User: How does a nanobody grip a site that mixes acidic side chains with prolines and a glycine-rich loop, and offers little bulky hydrophobic surface? The target is a TfoX C-terminal domain-containing protein from Microvirga.

Target sequence: MTETPIDTLPGIGPVTQSRLEDAGIRTVGDLRSMGSVEAYRRLKFMLPRQVSLNALYALEAALRGCHWLDLPEDVKTALRQEAKTIDDAFRRGAAARCAI

Starting nanobody: QVQLVESGGALVQPGGSLRLSCAASGRTFSNYSMRWYRQAPGKEREWVAYISAIKGIILYEDSVKGRFTISRDDARNTVYLQMNSLKPEDTAVYYCAARDMRSPTTAHYWGQGTQVTVSS

The two are predicted to dock like this:
């Protein structure tokens, strides 16, 4: 049931599939149980310059079975806030590592 | 652009074994993630097994775990499905499918299928 490869989700292309697999997110069940925000956090940690808010929108849309342009505005607003929190935490962590 | 041709489908008795092959054309086979699907009469096509291009990821649908083994030989541009302990429920047309992991396109390439019949 949840063992299905991640690429069976609509809107998950080869690049996203490859990145999710690298982050240990291999199946639809993995993504569904983890949720879009935590998956985004893992991807952002791995590829901070390459992973943007659009990736978070695409992940949430994939879980909902819709195109990311069709996400409700209140959902997009909530995701933008979550992404900002994650991005700020990575910036703070990077600054701390450099403050020796 | 890859063309896929399945072979090895046959009539076998319950409990028997069968090995399917899927031959791919093209120099870049190692860039493709490969899958087996099957479609029984009157049912929708269902995923069976997955093997990643280079990452060593192998996944199986629950009903075939422990009985089926997917493998690939990149030197021969071929993916295999070893099917053991076959059951009548495994009767289907088996398709291989590929996704180019280096291309931005989301399309899968499909073979024509090979018939597997498990019957006494």
């Amino acid at each position: 049931m949840t063992e299905t490869p991640i690429d069976t989700l609509p809107g998950i292309g080869p690049v996203t599939q490859s990145r999710l697999e690298d982050a240990g997110i291999r199946t639809v069940g993995d993504l569904r149980s983890m949720g879009s925000v935590e998956a985004y956090r893992r991807l952002k940690f791995m590829l901070p310059r390459q992973v943007s808010l659009n990736a978070l929108y695409a992940l949430e849309a994939a879980l909902r079975g819709c195109h990311w342009l069709d996400l409700p505005e209140d959902v997009k607003t909530a995701l933008r806030q979550e992404a900002k929190t994650i991005d700020d935490a990575f910036r703070r962590g990077a600054a701390a590592r450099c403050a020796i | 652009q890859v063309q896929l041709v399945e072979s090895g489908g046959a009539l076998v008795q319950p409990g028997g074994s069968l090995r399917l092959s899927c031959a791919a054309s093209g120099r870049t086979f190692s860039n493709y993630s490969m899958r087996w699907y099957r479609q029984a009469p009157g049912k929708e096509r269902e995923w069976v097994a997955y093997i990643s291009a280079i990452k060593g990821i192998i996944l199986y649908e629950d009903s075939v775990k422990g009985r089926f083994t997917i493998s690939r030989d990149d030197a021969r541009n071929t993916v295999y499905l070893q099917m053991n302990s076959l059951k009548p429920e495994d009767t289907a047309v088996y398709y291989c499918a590929a996704r180019d992991m280096r291309s931005p396109t989301t399309a899968h390439y499909w073979g024509q299928g090979t018939q597997v019949t498990v019957s006494s």

Expert: In general, it has to replace the water it strips from polar groups with new partners, while fitting closely against small residues. Every structure and outcome here comes from computation, with nothing measured at the bench. Numbering is sequential along each chain, and each mutant is built on and compared with the template, the best design so far.

User: Is the nanobody a worse binder after L59F?

Expert: Yes, it is predicted to bind worse. Leu59 in CDR2 rests against the target's Pro5 and Thr27. Phenylalanine is also hydrophobic, but its larger, rigid ring may fit that space poorly. The mutant has no reliable bound structure to confirm this.

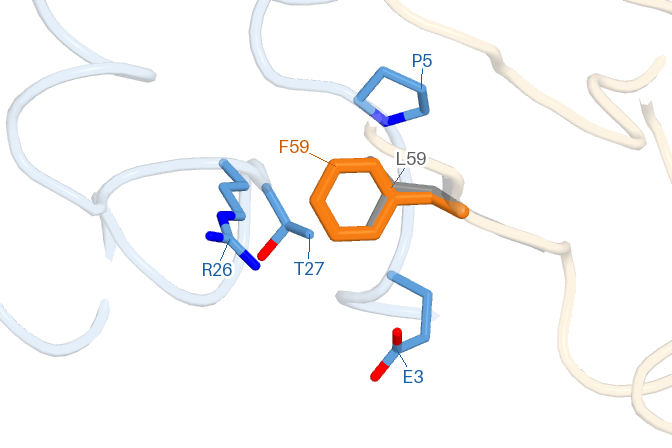
L59F overlaid on the template's pose near target Glu3, Pro5, Arg26 and Thr27, with the old side chain gray, the new one orange and target residues blue. These views use one predicted model apiece and draw its polar contacts as dashes; a bond that most other predictions lack is treated as absent in the text.

User: Do S33Y and P104Y leave binding unchanged?

Expert: No, predicted binding goes down. Ser33 in CDR1 only grazes the target's Gln17, and Pro104 in CDR3 its Pro14. Two large rings might crowd the interface, or losing proline might loosen the loop, but the mutant's placement is too uncertain to say.

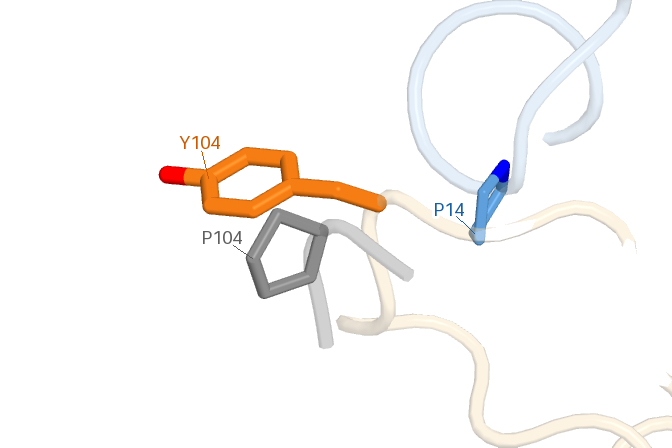
P104Y overlaid on the template's pose, beside target Pro14.

User: What do Y50S and R99K do to affinity for the target?

Expert: They reduce the predicted affinity. Tyr50 in CDR2 lies against the target's Pro5 and hydrogen-bonds to its Gln17 and Glu21. Arg99 in CDR3 lies along the target's Asp7, Gly13 and Pro14, hydrogen-bonding to Gln17 and the Ile12 backbone. No dependable complex emerges. Serine probably lacks the reach, and lysine keeps the charge without arginine's flat array of hydrogen-bond donors, so either could be responsible.

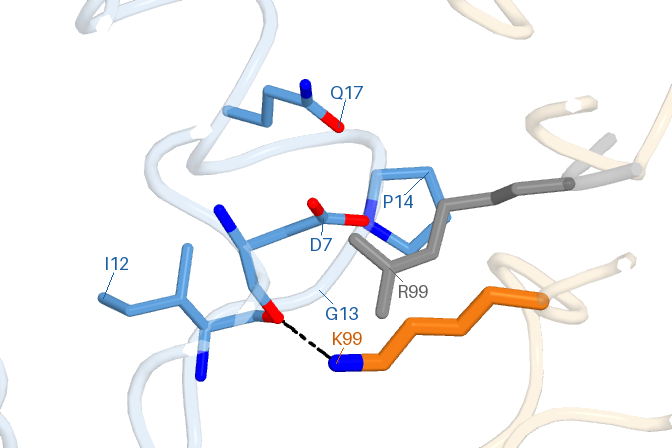
R99K among target Asp7, Ile12, Gly13, Pro14 and Gln17.

User: Does M101Q make a worse binder than the template?

Expert: Yes, modelled binding is weaker. Met101 in CDR3 covers Pro14, Gln17 and Ser18 on a target helix. Glutamine's contacts are unresolved, but its length is similar, which suggests that methionine's flexible, nonpolar end suits this patch better than an amide.

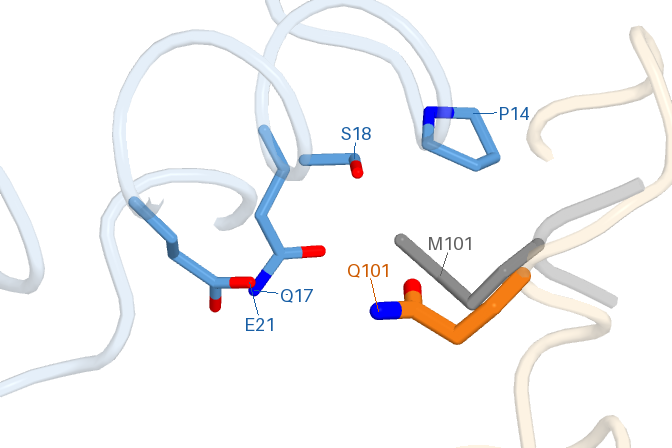
M101Q beside target Pro14, Gln17, Ser18 and Glu21.

User: Is binding the same after R99Y and H108D?

Expert: No, computed binding falls. In the template, Arg99 bonds to the target's Gln17 and Ile12 backbone, while His108 in CDR3 hydrogen-bonds to its Asp7. The mutant cannot be placed reliably. Together the mutations remove a positive charge and add a negative one near that aspartate, which is plausibly unfavorable.

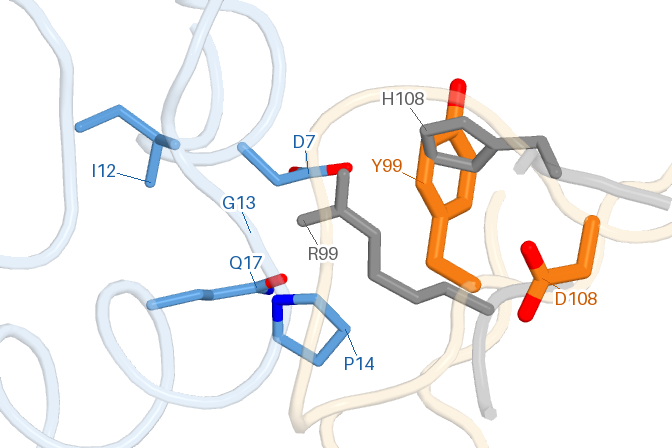
R99Y and H108D overlaid on the template's pose, with target Asp7, Ile12, Pro14 and Gln17.

User: How do Y50L and T106V affect affinity?

Expert: They are expected to reduce it. Leucine cannot make Tyr50's hydrogen bonds to the target's Gln17 and Glu21. Thr106 in CDR3 just brushes the target's Gly13 and Pro14, and valine swaps its hydroxyl for a methyl. The new contacts are uncertain, and the two effects cannot be separated.

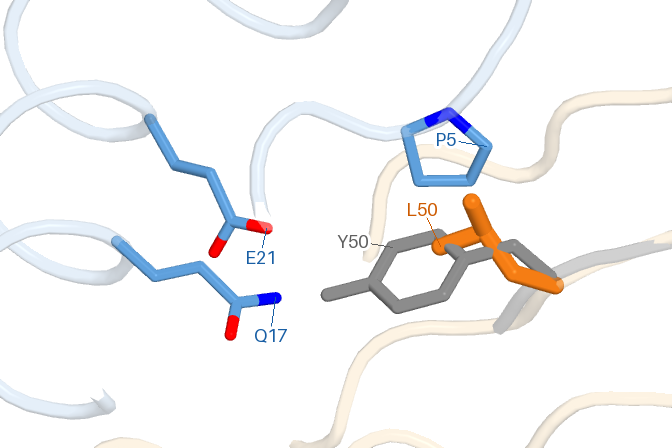
Y50L overlaid on the template's pose, near target Pro5, Gln17 and Glu21.

User: Is the nanobody a worse binder after T106S?

Expert: No, it is predicted to bind better, and this mutant becomes the template. Serine skims the target's Gly13 and Pro14 just as threonine does, so the contacts don't explain the gain. Removing a branch next to the backbone may let CDR3 settle more easily.

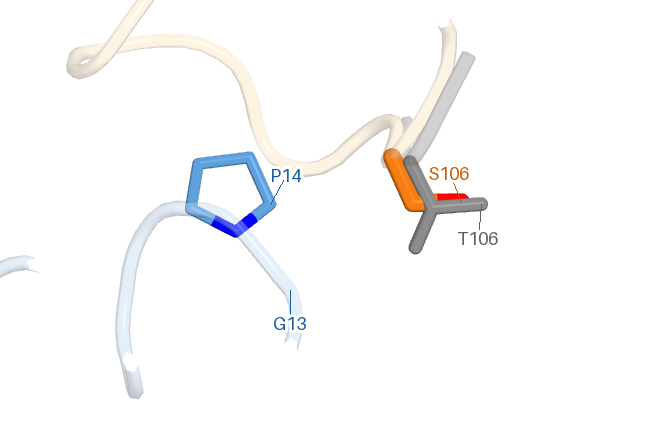
T106S beside target Gly13 and Pro14.

User: Does T105I leave binding unchanged?

Expert: No, predicted binding drops sharply. Thr105 in CDR3 has only marginal contact with the target's Pro14, and the mutant has no trustworthy bound arrangement. So slight a contact hardly accounts for the loss, which may instead involve the shape of this template's loop.

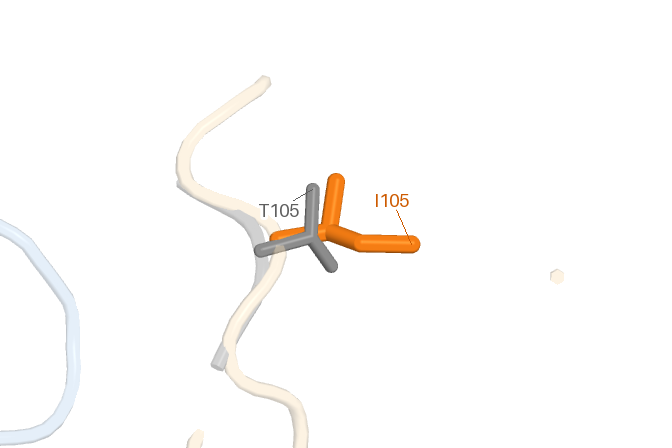
T105I in close-up, with no target residue near enough to draw.

User: What does R99W do to affinity?

Expert: It greatly reduces the computed affinity. Arg99 lies over the target's Gly13 and Pro14 and bonds to its Gln17 and Ile12 backbone. Where tryptophan would sit is unclear, but a bulky, neutral ring probably cannot stand in for a slender, charged side chain that donates hydrogen bonds in several directions.

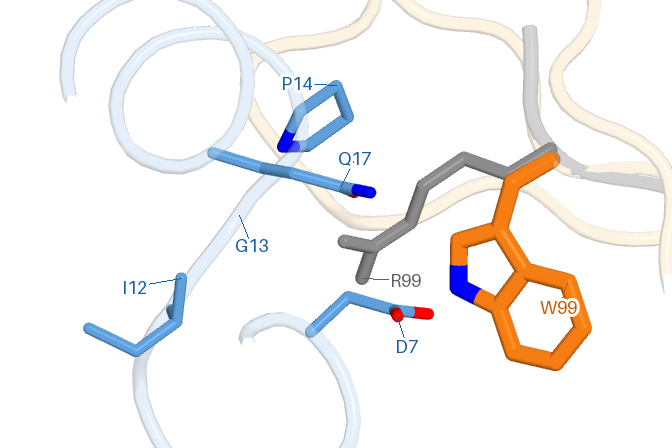
R99W overlaid on the template's pose, with target Asp7, Ile12, Gly13, Pro14 and Gln17.

User: Do K55N and M101Q make a worse binder than the template?

Expert: Yes, a far worse one in the prediction. Lys55 in CDR2 forms salt bridges with the target's Glu21 and Asp22, and hydrogen-bonds to the side chain and backbone of its Ser18. Asparagine is shorter and uncharged. No clear complex forms, and since M101Q is already unfavorable alone, the share due to K55N is unknown.

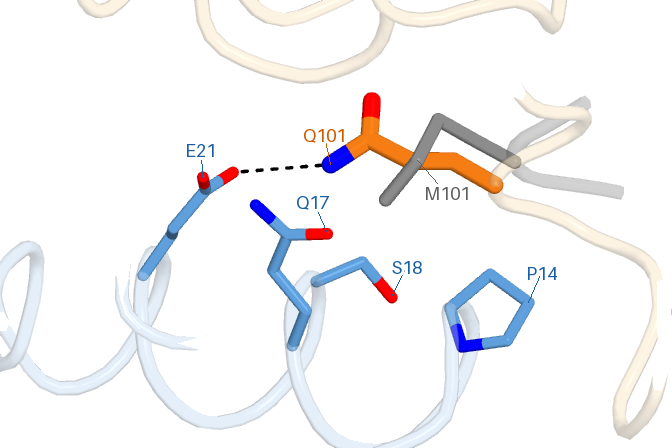
M101Q near target Pro14, Gln17, Ser18 and Glu21.

User: Is binding unchanged by M101V and P104I?

Expert: No, modelled binding falls steeply. Valine is nonpolar but may be too short to span the target's Pro14, Gln17 and Ser18 as Met101 does. Replacing Pro104, at the fringe of target Pro14, also frees the loop's backbone. With the mutant's position unsettled, either could matter.

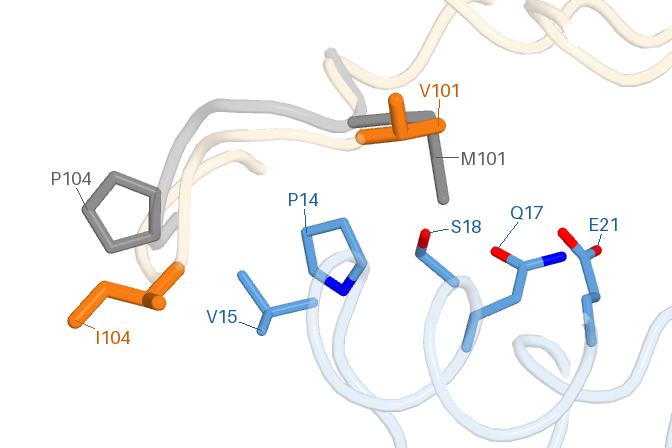
M101V and P104I with target Pro14, Val15, Gln17, Ser18 and Glu21.

User: What happens to affinity with K55N and M101L?

Expert: It is predicted to fall a long way. Asparagine cannot keep Lys55's salt bridges to the target's Glu21 and Asp22. Leucine preserves Met101's hydrophobicity, but its branched end may sit differently on the target's Pro14, Gln17 and Ser18. Both explanations are tentative without a reliable structure.

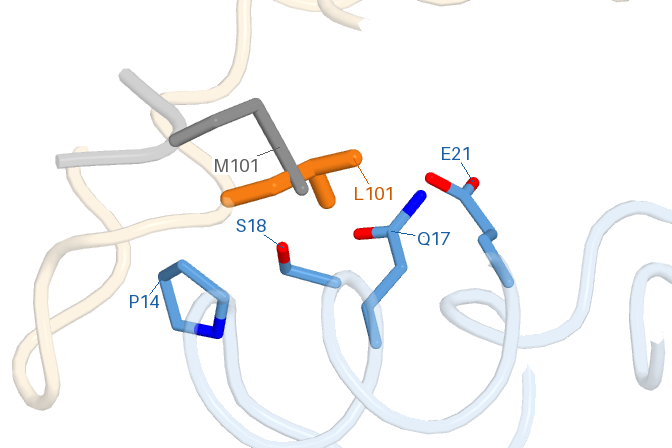
M101L overlaid on the template's pose, beside target Pro14, Gln17, Ser18 and Glu21.

User: Is the nanobody a worse binder after P104D and S106Y?

Expert: No, it is computed to bind better, and both mutations enter the template. Where Ser106 only skims the target, Tyr106 lies against its Gly11, Ile12 and Gly13. Glycines leave the backbone exposed, offering a surface that suits a flat ring. Asp104, like the proline, scarcely reaches target Pro14. Tyrosine therefore seems the likelier contributor, though neither mutation is tested alone.

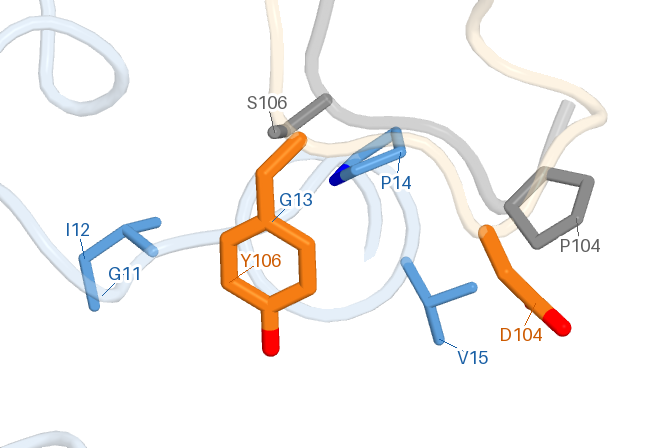
S106Y and P104D with target Gly11, Ile12, Gly13, Pro14 and Val15.

User: Do K55S and Y106R leave binding unchanged?

Expert: No, predicted binding goes down. Ser55 hydrogen-bonds to the target's Asp22, but lysine's salt bridges and its bonds to target Ser18 are gone. Arg106 touches the target's Gly11 and Gly13 and bonds to the Gly11 backbone, while losing tyrosine's contact with Ile12. The new bonds apparently fail to repay the losses.

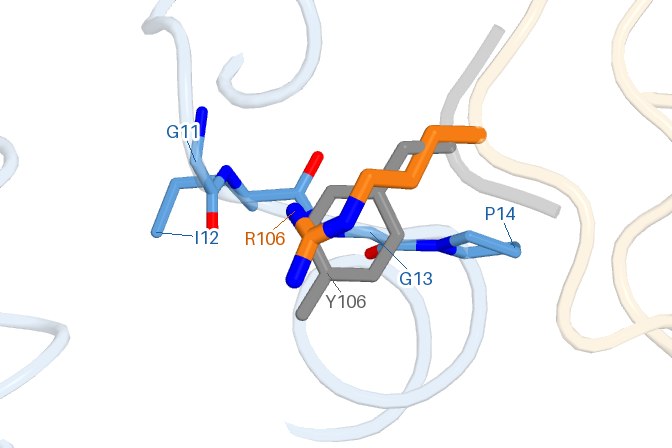
Y106R beside target Gly11, Ile12, Gly13 and Pro14.

User: What do K55E and Y106T do to affinity?

Expert: They severely reduce the modelled affinity. Glu55 puts a negative charge beside the target's Glu21 and Asp22, probably turning attraction into repulsion. Thr106 gives up the ring's packing along the target loop and merely grazes its Gly13. Both changes plausibly contribute.

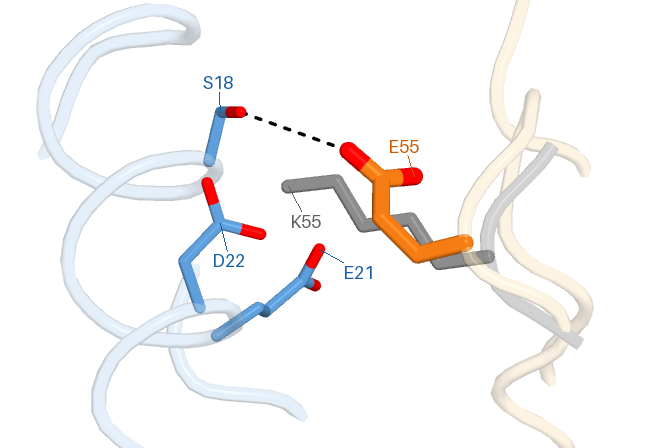
K55E near target Ser18, Glu21 and Asp22.

User: Do I57K and M101D make a worse binder than the template?

Expert: Yes, it is expected to bind far worse. Ile57 in CDR2 nestles against the target's Glu21 and Arg26, so a lysine there would face a like charge as well as an opposite one. Aspartate replaces Met101's nonpolar cover over the target's Pro14, Gln17 and Ser18 with a short acid near an already acidic helix. The mutant's actual contacts cannot be established.

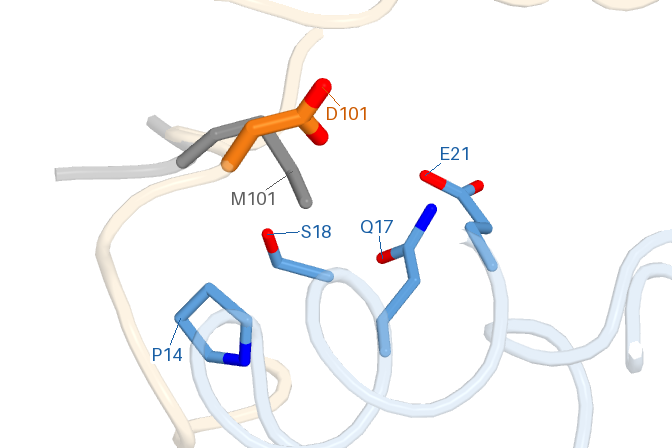
M101D overlaid on the template's pose, with target Pro14, Gln17, Ser18 and Glu21.

User: Is binding the same after I54R and T105I?

Expert: No, predicted binding goes up, and both mutations join the template. Position 54 in CDR2 has no lasting target contact as either residue, and Ile105, like threonine, hardly reaches target Pro14. The neighboring Tyr106, however, now packs against that proline too.

T105I alone is strongly unfavorable in the earlier template, so context seems to matter. The loop carrying Asp104 and Tyr106 may accommodate isoleucine, or Arg54 may attract the acidic site from a distance. The contacts don't decide between these.

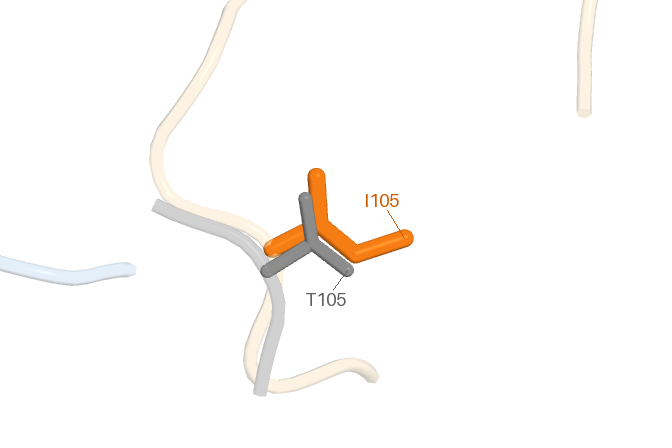
T105I in close-up, with no target residue within drawing range.

User: How do M101A and H108E affect affinity?

Expert: They greatly reduce it in the prediction. Alanine removes most of the side chain that Met101 lays over the target's Pro14, Gln17 and Ser18. Glutamate replaces His108, a hydrogen-bond partner of target Asp7, with a charge that could repel it. No convincing complex results, and the effects remain entangled.

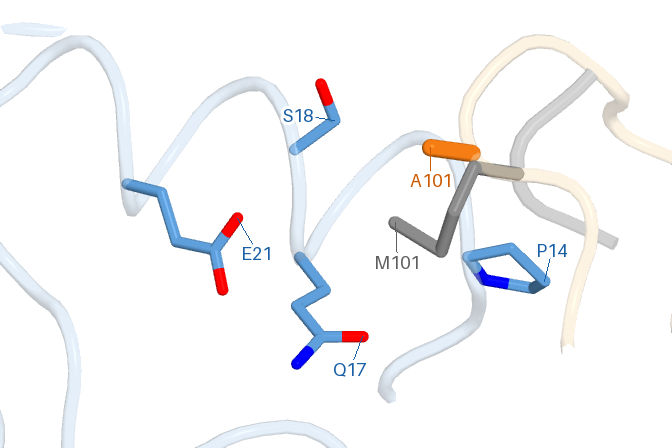
M101A beside target Pro14, Gln17, Ser18 and Glu21.

User: Which design is best overall?

Expert: The one carrying I54R, P104D, T105I and T106Y relative to the start. It is predicted to bind far better than the starting nanobody, with a confidently modelled interface.

Final sequence: QVQLVESGGALVQPGGSLRLSCAASGRTFSNYSMRWYRQAPGKEREWVAYISARKGIILYEDSVKGRFTISRDDARNTVYLQMNSLKPEDTAVYYCAARDMRSDIYAHYWGQGTQVTVSS

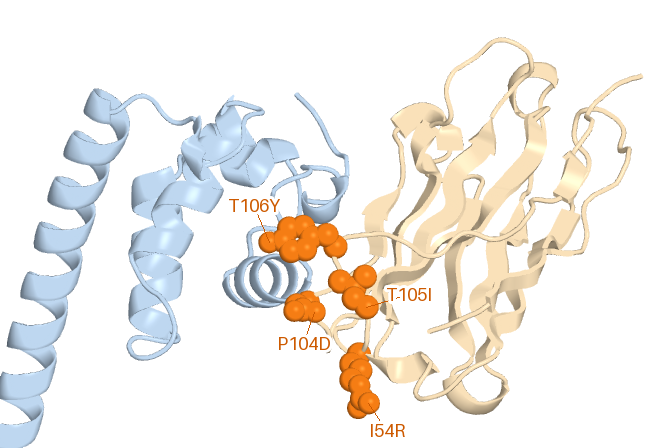
The whole final complex, with the target pale blue, the nanobody pale orange and side chains that differ from the start as orange spheres.

User: What does this target want from a binder?

Expert: The predictions favor positive charges and hydrogen-bond donors facing its acids. The binder's Lys55 pairs with target Glu21 and Asp22, its Arg35 and His108 meet target Asp7, and its Tyr50 bonds to target Gln17 and Glu21. At binder position 99 they favor arginine, which reaches the target loop's backbone.

They also favor closely fitted packing: methionine at 101 on the target helix, leucine at 59 against target Pro5 and Thr27, and a tyrosine ring at 106 along target Gly11 to Pro14. The binder's Ile57 and framework Trp47 add further packing, the latter on target Glu3, Thr4 and Pro5. The case for keeping Leu59, Arg99 and Met101 rests on single mutations, whereas the others change only in pairs or, for Arg35 and Trp47, not at all.

The predictions argue against acids at binder positions 55 and 108, bulky rings at 59 and 99, and short or polar side chains at 101. Peripheral positions such as 105 are best judged together with the sequence around them.